Q: A lone tryptophan sits in a loop at this site on a bacterial 5-oxoprolinase subunit B family protein. How does the starting nanobody meet it and its neighbours?

Target: MAVVYDGPDLAEVAGQTGLSEAEVVAAHTATPWRVAFGGFAPGFAYLVGGDPRLRVPRRAEPRTTVPAGSVGLAGEFSGVYPRASPGGWQLIGRTDVVLWDLDREPPALLAAGATVRFVAVPA

Starting nanobody: QVQLVESGGGLVQAGGSLRLSCAASGSLSNVVFMGWYRQAPGKQREVVATSYIGLPPEYADSVKGRFTISRDNDKNTVDLQMNNLKPEDTADYYCRAIELVGPDGVEDYWGQGTQVTVSS

In silico complex, binder last:
Amino acid sequence: MAVVYDGPDLAEVAGQTGLSEAEVVAAHTATPWRVAFGGFAPGFAYLVGGDPRLRVPRRAEPRTTVPAGSVGLAGEFSGVYPRASPGGWQLIGRTDVVLWDLDREPPALLAAGATVRFVAVPA
Amino acid sequence: QVQLVESGGGLVQAGGSLRLSCAASGSLSNVVFMGWYRQAPGKQREVVATSYIGLPPEYADSVKGRFTISRDNDKNTVDLQMNNLKPEDTADYYCRAIELVGPDGVEDYWGQGTQVTVSS
Repeated sequence: MAVVYDGPDLAEVAGQTGLSEAEVVAAHTATPWRVAFGGFAPGFAYLVGGDPRLRVPRRAEPRTTVPAGSVGLAGEFSGVYPRASPGGWQLIGRTDVVLWDLDREPPALLAAGATVRFVAVPA
Repeated sequence: QVQLVESGGGLVQAGGSLRLSCAASGSLSNVVFMGWYRQAPGKQREVVATSYIGLPPEYADSVKGRFTISRDNDKNTVDLQMNNLKPEDTADYYCRAIELVGPDGVEDYWGQGTQVTVSS
């Protein structure tokens, strides 16, 4: 999954983890993530199995609007917001990948047990 | 406040077996993970076994083939069957659960631990 790592919380995540921003991106992209389960919204998948150094809490004050395609971290999970919605996950990047499409079978891109590898791309 | 309560720890001879159990003291509505962790004296806490609701159980390499995690999603309980115990399995064992709350909230719960001692 191609990601532009220009998320508004990337610097905060770096500070909380003791990593540089580049090291956060390297950690997020270096290992495959697995879809454990869905929830929150159609097409939202909770990803597990990432680098344990990326464990950060949700934001104390959630955003009123998180853009569709926002790539976030919360606890041991990563995930991608499938549509604009309120949310408190820390946002490290964005993708143009469509996570929920009623013209697909199944509509969700990410099914339980699937593997996701993130790839950093320029803006 | 919901608390996780472990039971079944104790002293056992090497080669023996124990079964650990963990239950919530209150109501949890959307539990997506239950698992077992351990911490030996002077060491960092390590994962032993995990059960995410959408994935098969997973185990640390040091316990594969000897330990079996089992989960009851309706009761929000998790057990750890530990067979062929070794002195290096001596540790405090902790239960963990993750609950989905609100729109995108994630709540993490830990038990207080149960001691397992394996004598040589």

A: Every structure and binding effect here is calculated, and none is measured. The binder's Asp104, in CDR3, reaches that tryptophan, Trp89. Other binder side chains cover the target's Phe37, Tyr46 and Phe77, while CDR2 lies along target Ala36.

Q: What do the binder mutations Glu58Gln and Val106Ser do?

A: Glu58 forms a salt bridge with target Arg34, and Val106 rests on target Phe77. Predicted affinity is about unchanged, so the start remains the working design. Both contacts fade, suggesting that neither is essential here.

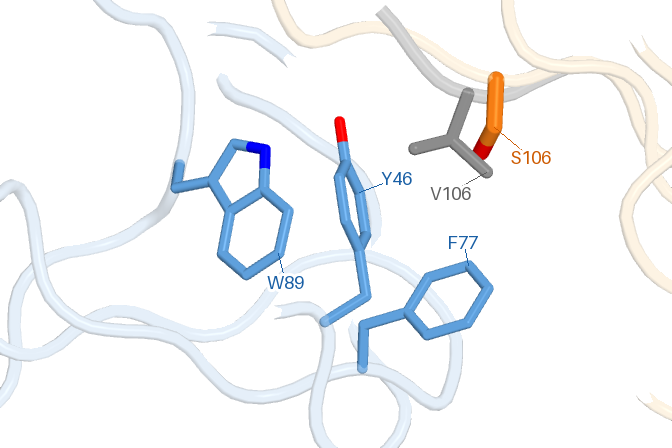
Val106Ser near target Tyr46, Phe77 and Trp89, with the old side chain gray, the new orange and the target blue. These views use one predicted model apiece and draw its polar contacts as dashes; only those that persist from model to model count as bonds in the text.

Q: What about Arg96Asn, Leu100Gln and Asp104Tyr?

A: Arg96 pairs with target Glu76, Leu100 covers target Phe37 and Tyr46, and Asp104 pairs with target Arg58 amid several hydrogen bonds. Predicted affinity falls sharply. No reliable pose emerges, so the lost charges and nonpolar surface are only suspects.

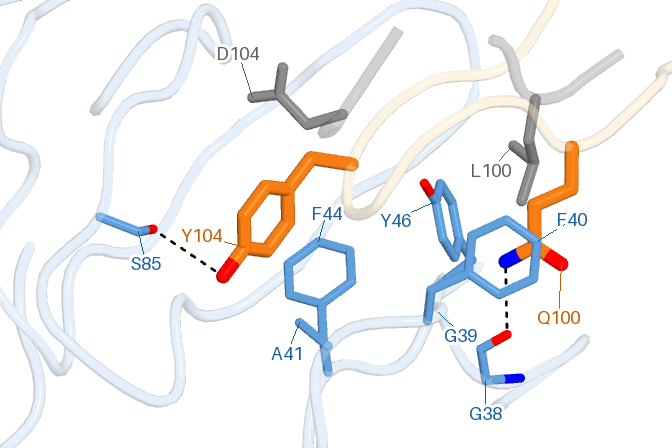
Asp104Tyr and Leu100Gln with target Phe40, Phe44 and Tyr46.

Q: And Val32Phe with Leu100Lys?

A: Both original residues touch target Phe37. The calculation strongly disfavors this mutant and cannot place it with confidence. Extra bulk or a charge against aromatic rings could be responsible.

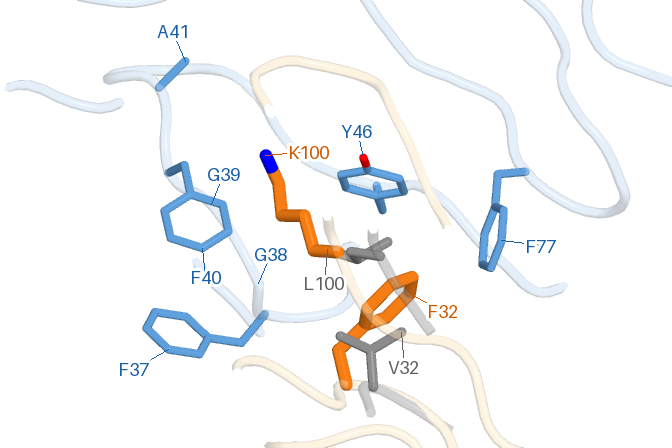
Leu100Lys and Val32Phe with target Phe37, Tyr46 and Phe77.

Q: How do Tyr52Asn and Arg96Leu fare?

A: Tyr52 lies against target Ala36, Val48 and Phe77 and hydrogen-bonds to Glu76, the partner of Arg96. Computed binding goes far down. The pose is uncertain, but removing both partners of that carboxylate is a plausible cause.

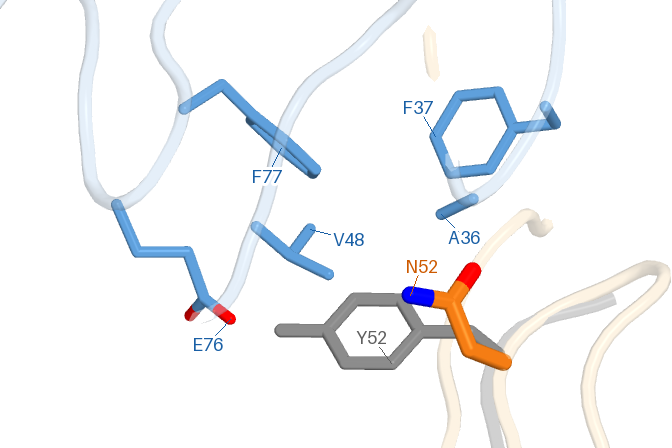
Tyr52Asn, laid onto the earlier pose, with target Val48, Glu76 and Phe77.

Q: What happens with Ile98Leu and Pro103Ser?

A: Ile98 contacts target Phe77, and Pro103 target Phe40. Predicted affinity rises, and this becomes the working design. Both contacts persist, though Asp104 loses a backbone hydrogen bond to target Arg58. The contacts do not explain the gain.

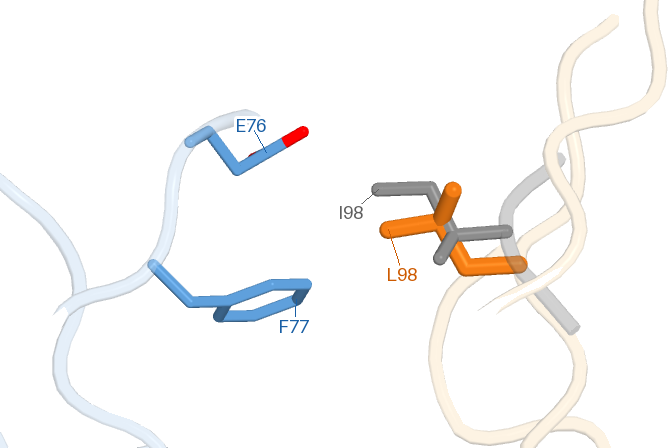
Ile98Leu beside target Glu76 and Phe77.

Q: And Arg96Lys with Asp104Asn?

A: The old residues form salt bridges with target Glu76 and Arg58, respectively. The modelled interface deteriorates. Lys96 keeps its bridge but approaches the positive target Arg55. Asn104 still hydrogen-bonds to target Arg58, yet loses the charge pairing and a bond to target Gly88. Either change could account for the cost.

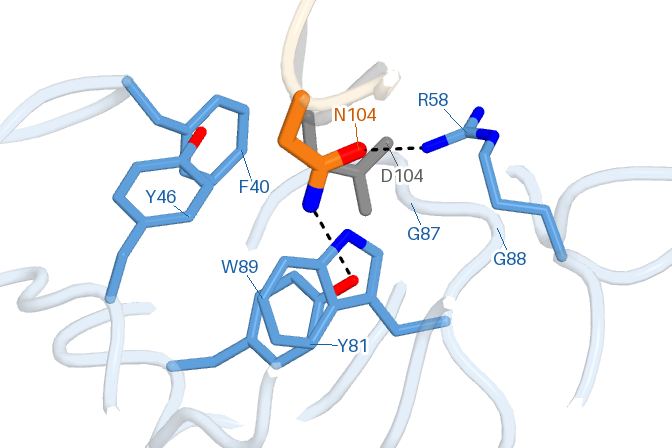
Asp104Asn among target Arg58, Tyr81, Gly88 and Trp89.

Q: What of Leu98Met and Val106Ala?

A: Leu98 and Val106 both lean on target Phe77. Computed binding goes up, and both mutations are carried forward. Met98 keeps that contact, while Ala106 lets go. Elsewhere, binder Leu55 meets target Arg34, and Asp104 gains a backbone hydrogen bond with target Tyr46, so the benefit may be indirect.

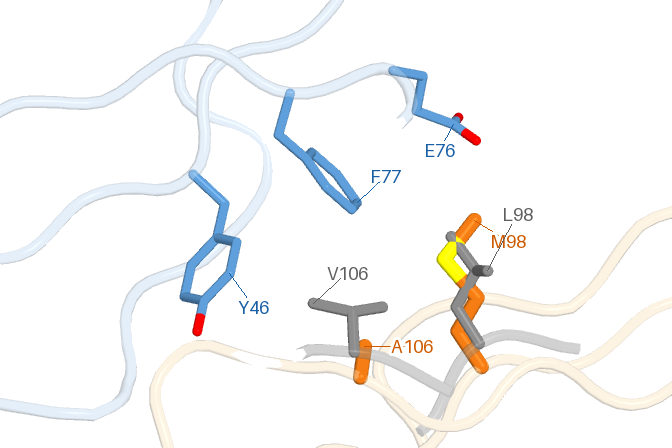
Leu98Met and Val106Ala with target Tyr46, Glu76 and Phe77.

Q: How about Leu100Gly and Gly105Pro?

A: Leu100 sits on target Phe37 and Tyr46, while Gly105 only grazes target Tyr46 and Arg58. Predicted affinity decreases steeply, leaving no trustworthy pose. Glycine removes a nonpolar side chain and proline restricts the backbone, either of which might unseat CDR3.

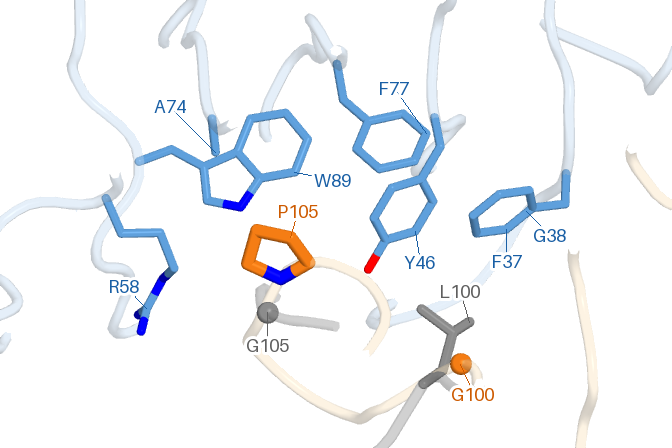
Gly105Pro and Leu100Gly with target Phe37, Tyr46 and Arg58.

Q: And Arg96Leu with Leu100Val?

A: These replace the salt bridge to target Glu76 and the leucine spanning target Phe37 and Tyr46. The mutant is heavily disfavored by the calculation. Leu96 finds no lasting partner, and the shorter Val100 reaches only Phe37. Both losses may contribute.

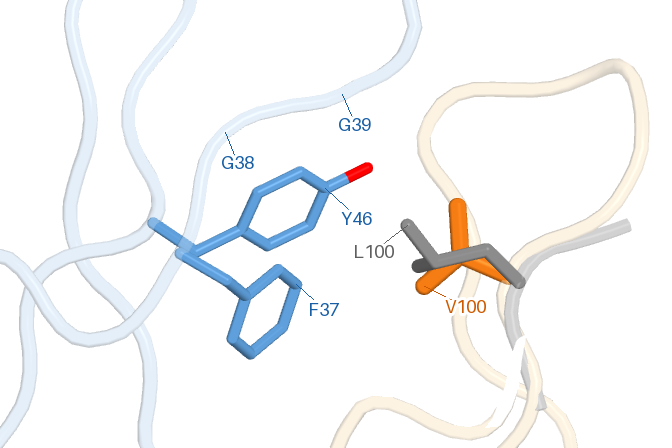
Leu100Val near target Phe37 and Tyr46.

Q: What do Met98Leu, Gly105Tyr and Ala106Pro do together?

A: Met98 touches target Phe77, while Gly105 and Ala106 make little or no contact. The modelled interface improves, giving a new working design. Tyr105 lies against target Arg58, Ala74, Gly75, Phe77 and Trp89, and Leu98 and Pro106 both meet Phe77. Filling that space with a ring probably helps, though the three mutations share the credit.

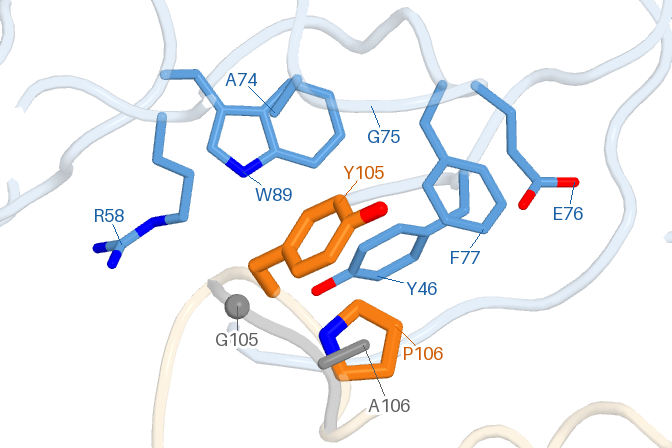
Gly105Tyr and Ala106Pro with target Arg58, Ala74, Phe77 and Trp89.

Q: What about Val101Ile, Ser103Thr and Pro106Val?

A: Val101 has no stable contact, Ser103 brushes target Phe40 and Tyr46, and Pro106 rests on target Phe77. Predicted affinity falls. Ile101 skims Phe40, Thr103 reaches target Phe44, and Val106 moves to target Phe37 and Tyr46. Binder Leu100 leaves Phe37, suggesting a less suitable loop arrangement.

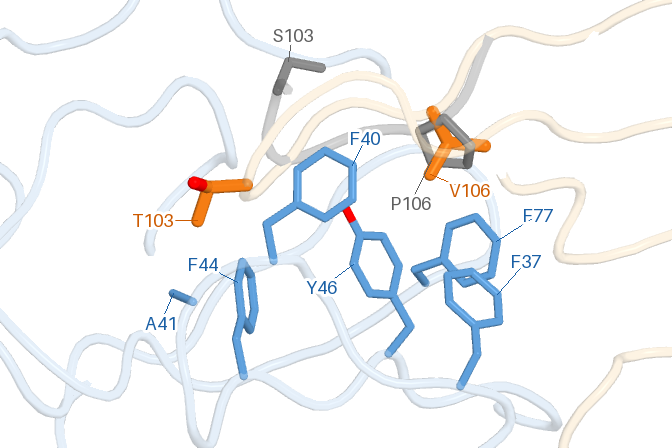
Ser103Thr and Pro106Val, with the old binder laid onto the new pose, near target Phe37, Phe44 and Tyr46.

Q: And Tyr52Lys with Arg96His?

A: Both original residues engage target Glu76, and Tyr52 also covers the nonpolar patch beside it. Computed binding goes down sharply. His96 has no steady partner, Lys52 nears the like-charged target Arg34, and binder Gly54 loses its backbone bond to target Ala36. Repulsion may compound the lost contacts.

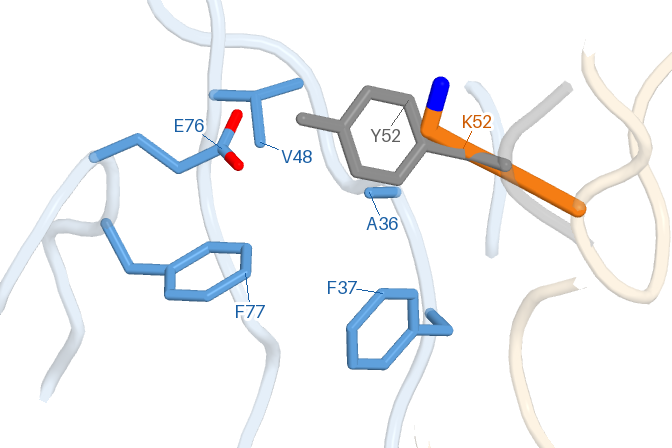
Tyr52Lys with target Ala36, Glu76 and Phe77.

Q: How do Glu58Tyr and Tyr105Arg compare?

A: Binder Glu58 pairs with target Arg34, and Tyr105 fills the space by target Arg58 and Trp89. Predicted affinity decreases. Tyr58 holds nothing steadily, and Arg105 keeps only target Arg58, placing like charges together. Repulsion and lost ring contacts are likely costs, perhaps alongside the missing salt bridge.

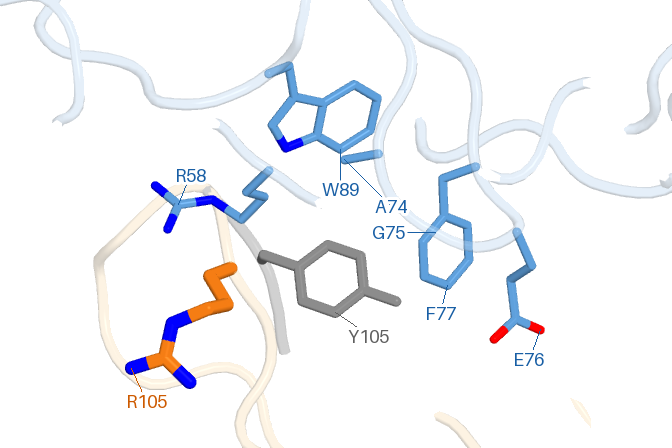
Tyr105Arg beside target Arg58, Phe77 and Trp89.

Q: What happens with Val101Ile and Glu107Tyr?

A: Neither old residue touches the target consistently. Computed binding stays about level, and the working design stands. The replacements also lack stable contacts, which probably explains it.

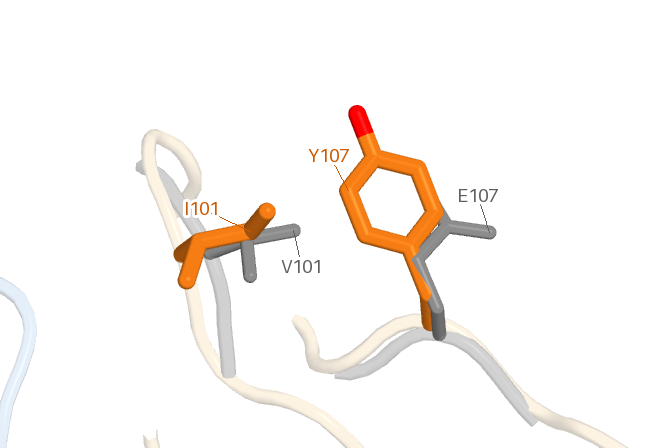
Val101Ile and Glu107Tyr, with no target residue near enough to draw.

Q: And Val32Thr with Tyr105Phe?

A: Val32 touches target Phe37, and Tyr105 the hollow by target Trp89. Predicted affinity hardly moves, so neither mutation is kept. Thr32 still meets Phe37, and Phe105 retains every contact except Trp89. The tyrosine hydroxyl therefore seems dispensable.

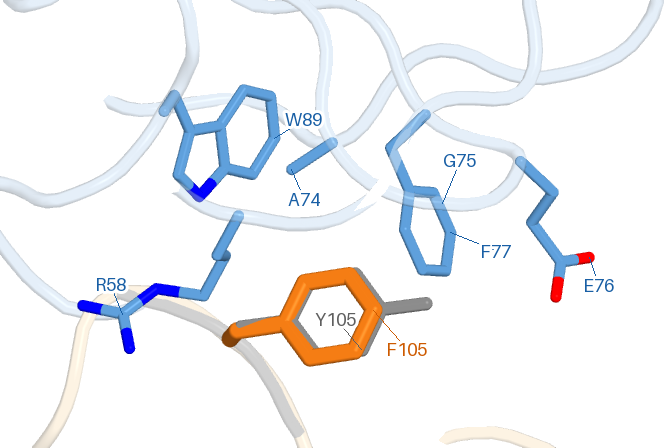
Tyr105Phe with target Arg58, Ala74, Phe77 and Trp89.

Q: What of Arg96Asn and Asp104Leu?

A: Arg96 pairs with target Glu76. Asp104 pairs with target Arg58 and hydrogen-bonds to target Tyr81 and Gly88. The modelled interface deteriorates badly. Asn96 disengages, while Leu104 nestles among target Phe40, Phe44, Tyr81 and Trp89. That nonpolar contact apparently cannot repay the lost salt bridges and hydrogen bonds.

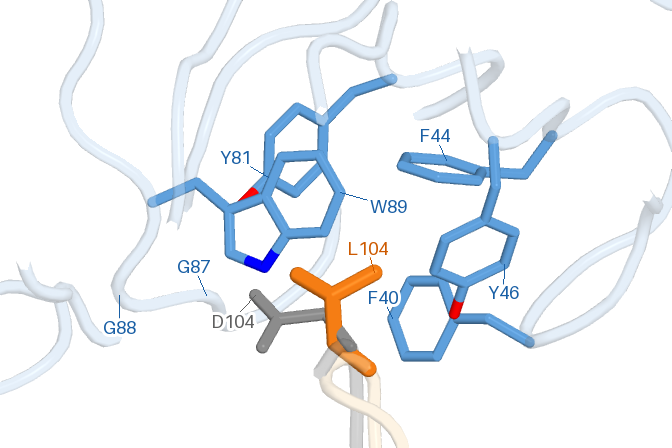
Asp104Leu among target Phe40, Phe44, Tyr81 and Trp89.

Q: How about Leu55Asn and Glu58Asp?

A: Binder Leu55 lies on target Arg34 and Ala36, and Glu58 pairs with that arginine. Predicted affinity falls a long way. Asn55 hydrogen-bonds to both target residues, but the shorter Asp58 loses the bridge. Binder Gly54 loses its backbone bond and Tyr52 leaves target Phe77, suggesting that CDR2 is displaced.

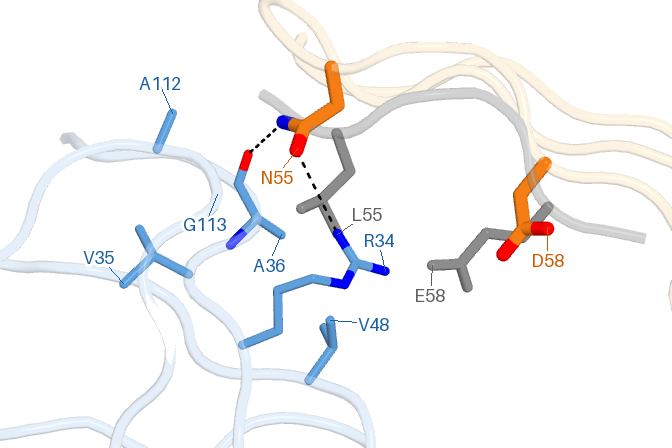
Leu55Asn and Glu58Asp near target Arg34 and Ala36.

Q: Which design comes out best overall?

A: The working design carrying Ile98Leu, Pro103Ser, Gly105Tyr and Val106Pro. Its predicted affinity is far above that of the start, and its interface is modelled with confidence.

Final sequence: QVQLVESGGGLVQAGGSLRLSCAASGSLSNVVFMGWYRQAPGKQREVVATSYIGLPPEYADSVKGRFTISRDNDKNTVDLQMNNLKPEDTADYYCRALELVGSDYPEDYWGQGTQVTVSS

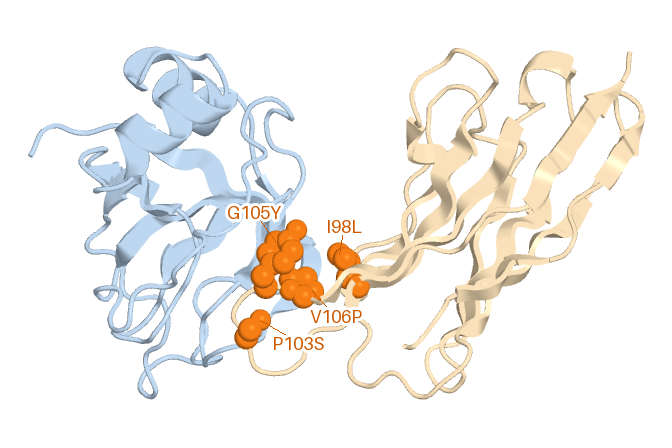
The final complex, with the target pale blue, the binder pale orange and side chains that differ from the start as orange spheres.

Q: What does this target want from a binder?

A: The predictions favor nonpolar cover for the target's Phe37, Tyr46 and Phe77, supplied by binder Tyr52, Leu98, Leu100 and Pro106. They also favor an aromatic ring at binder position 105, where tyrosine and phenylalanine look comparable.

Matched charges accompany that cover. Binder Arg96 meets target Glu76, helped by the hydroxyl of Tyr52, and binder Asp104 meets target Arg58 within a web of hydrogen bonds. In CDR2, the favored designs keep Leu55 and the backbone bond from Gly54 to target Ala36. The salt bridge from binder Glu58 seems less important, and binder positions 101 and 107 appear tolerant.

The calculation disfavors mutants that replace Arg96 or Asp104, shrink Leu100 or make it polar, strip the ring from Tyr52, or bring positive charge near the target's arginines. Because these mutations come in combinations, each position's share remains an inference.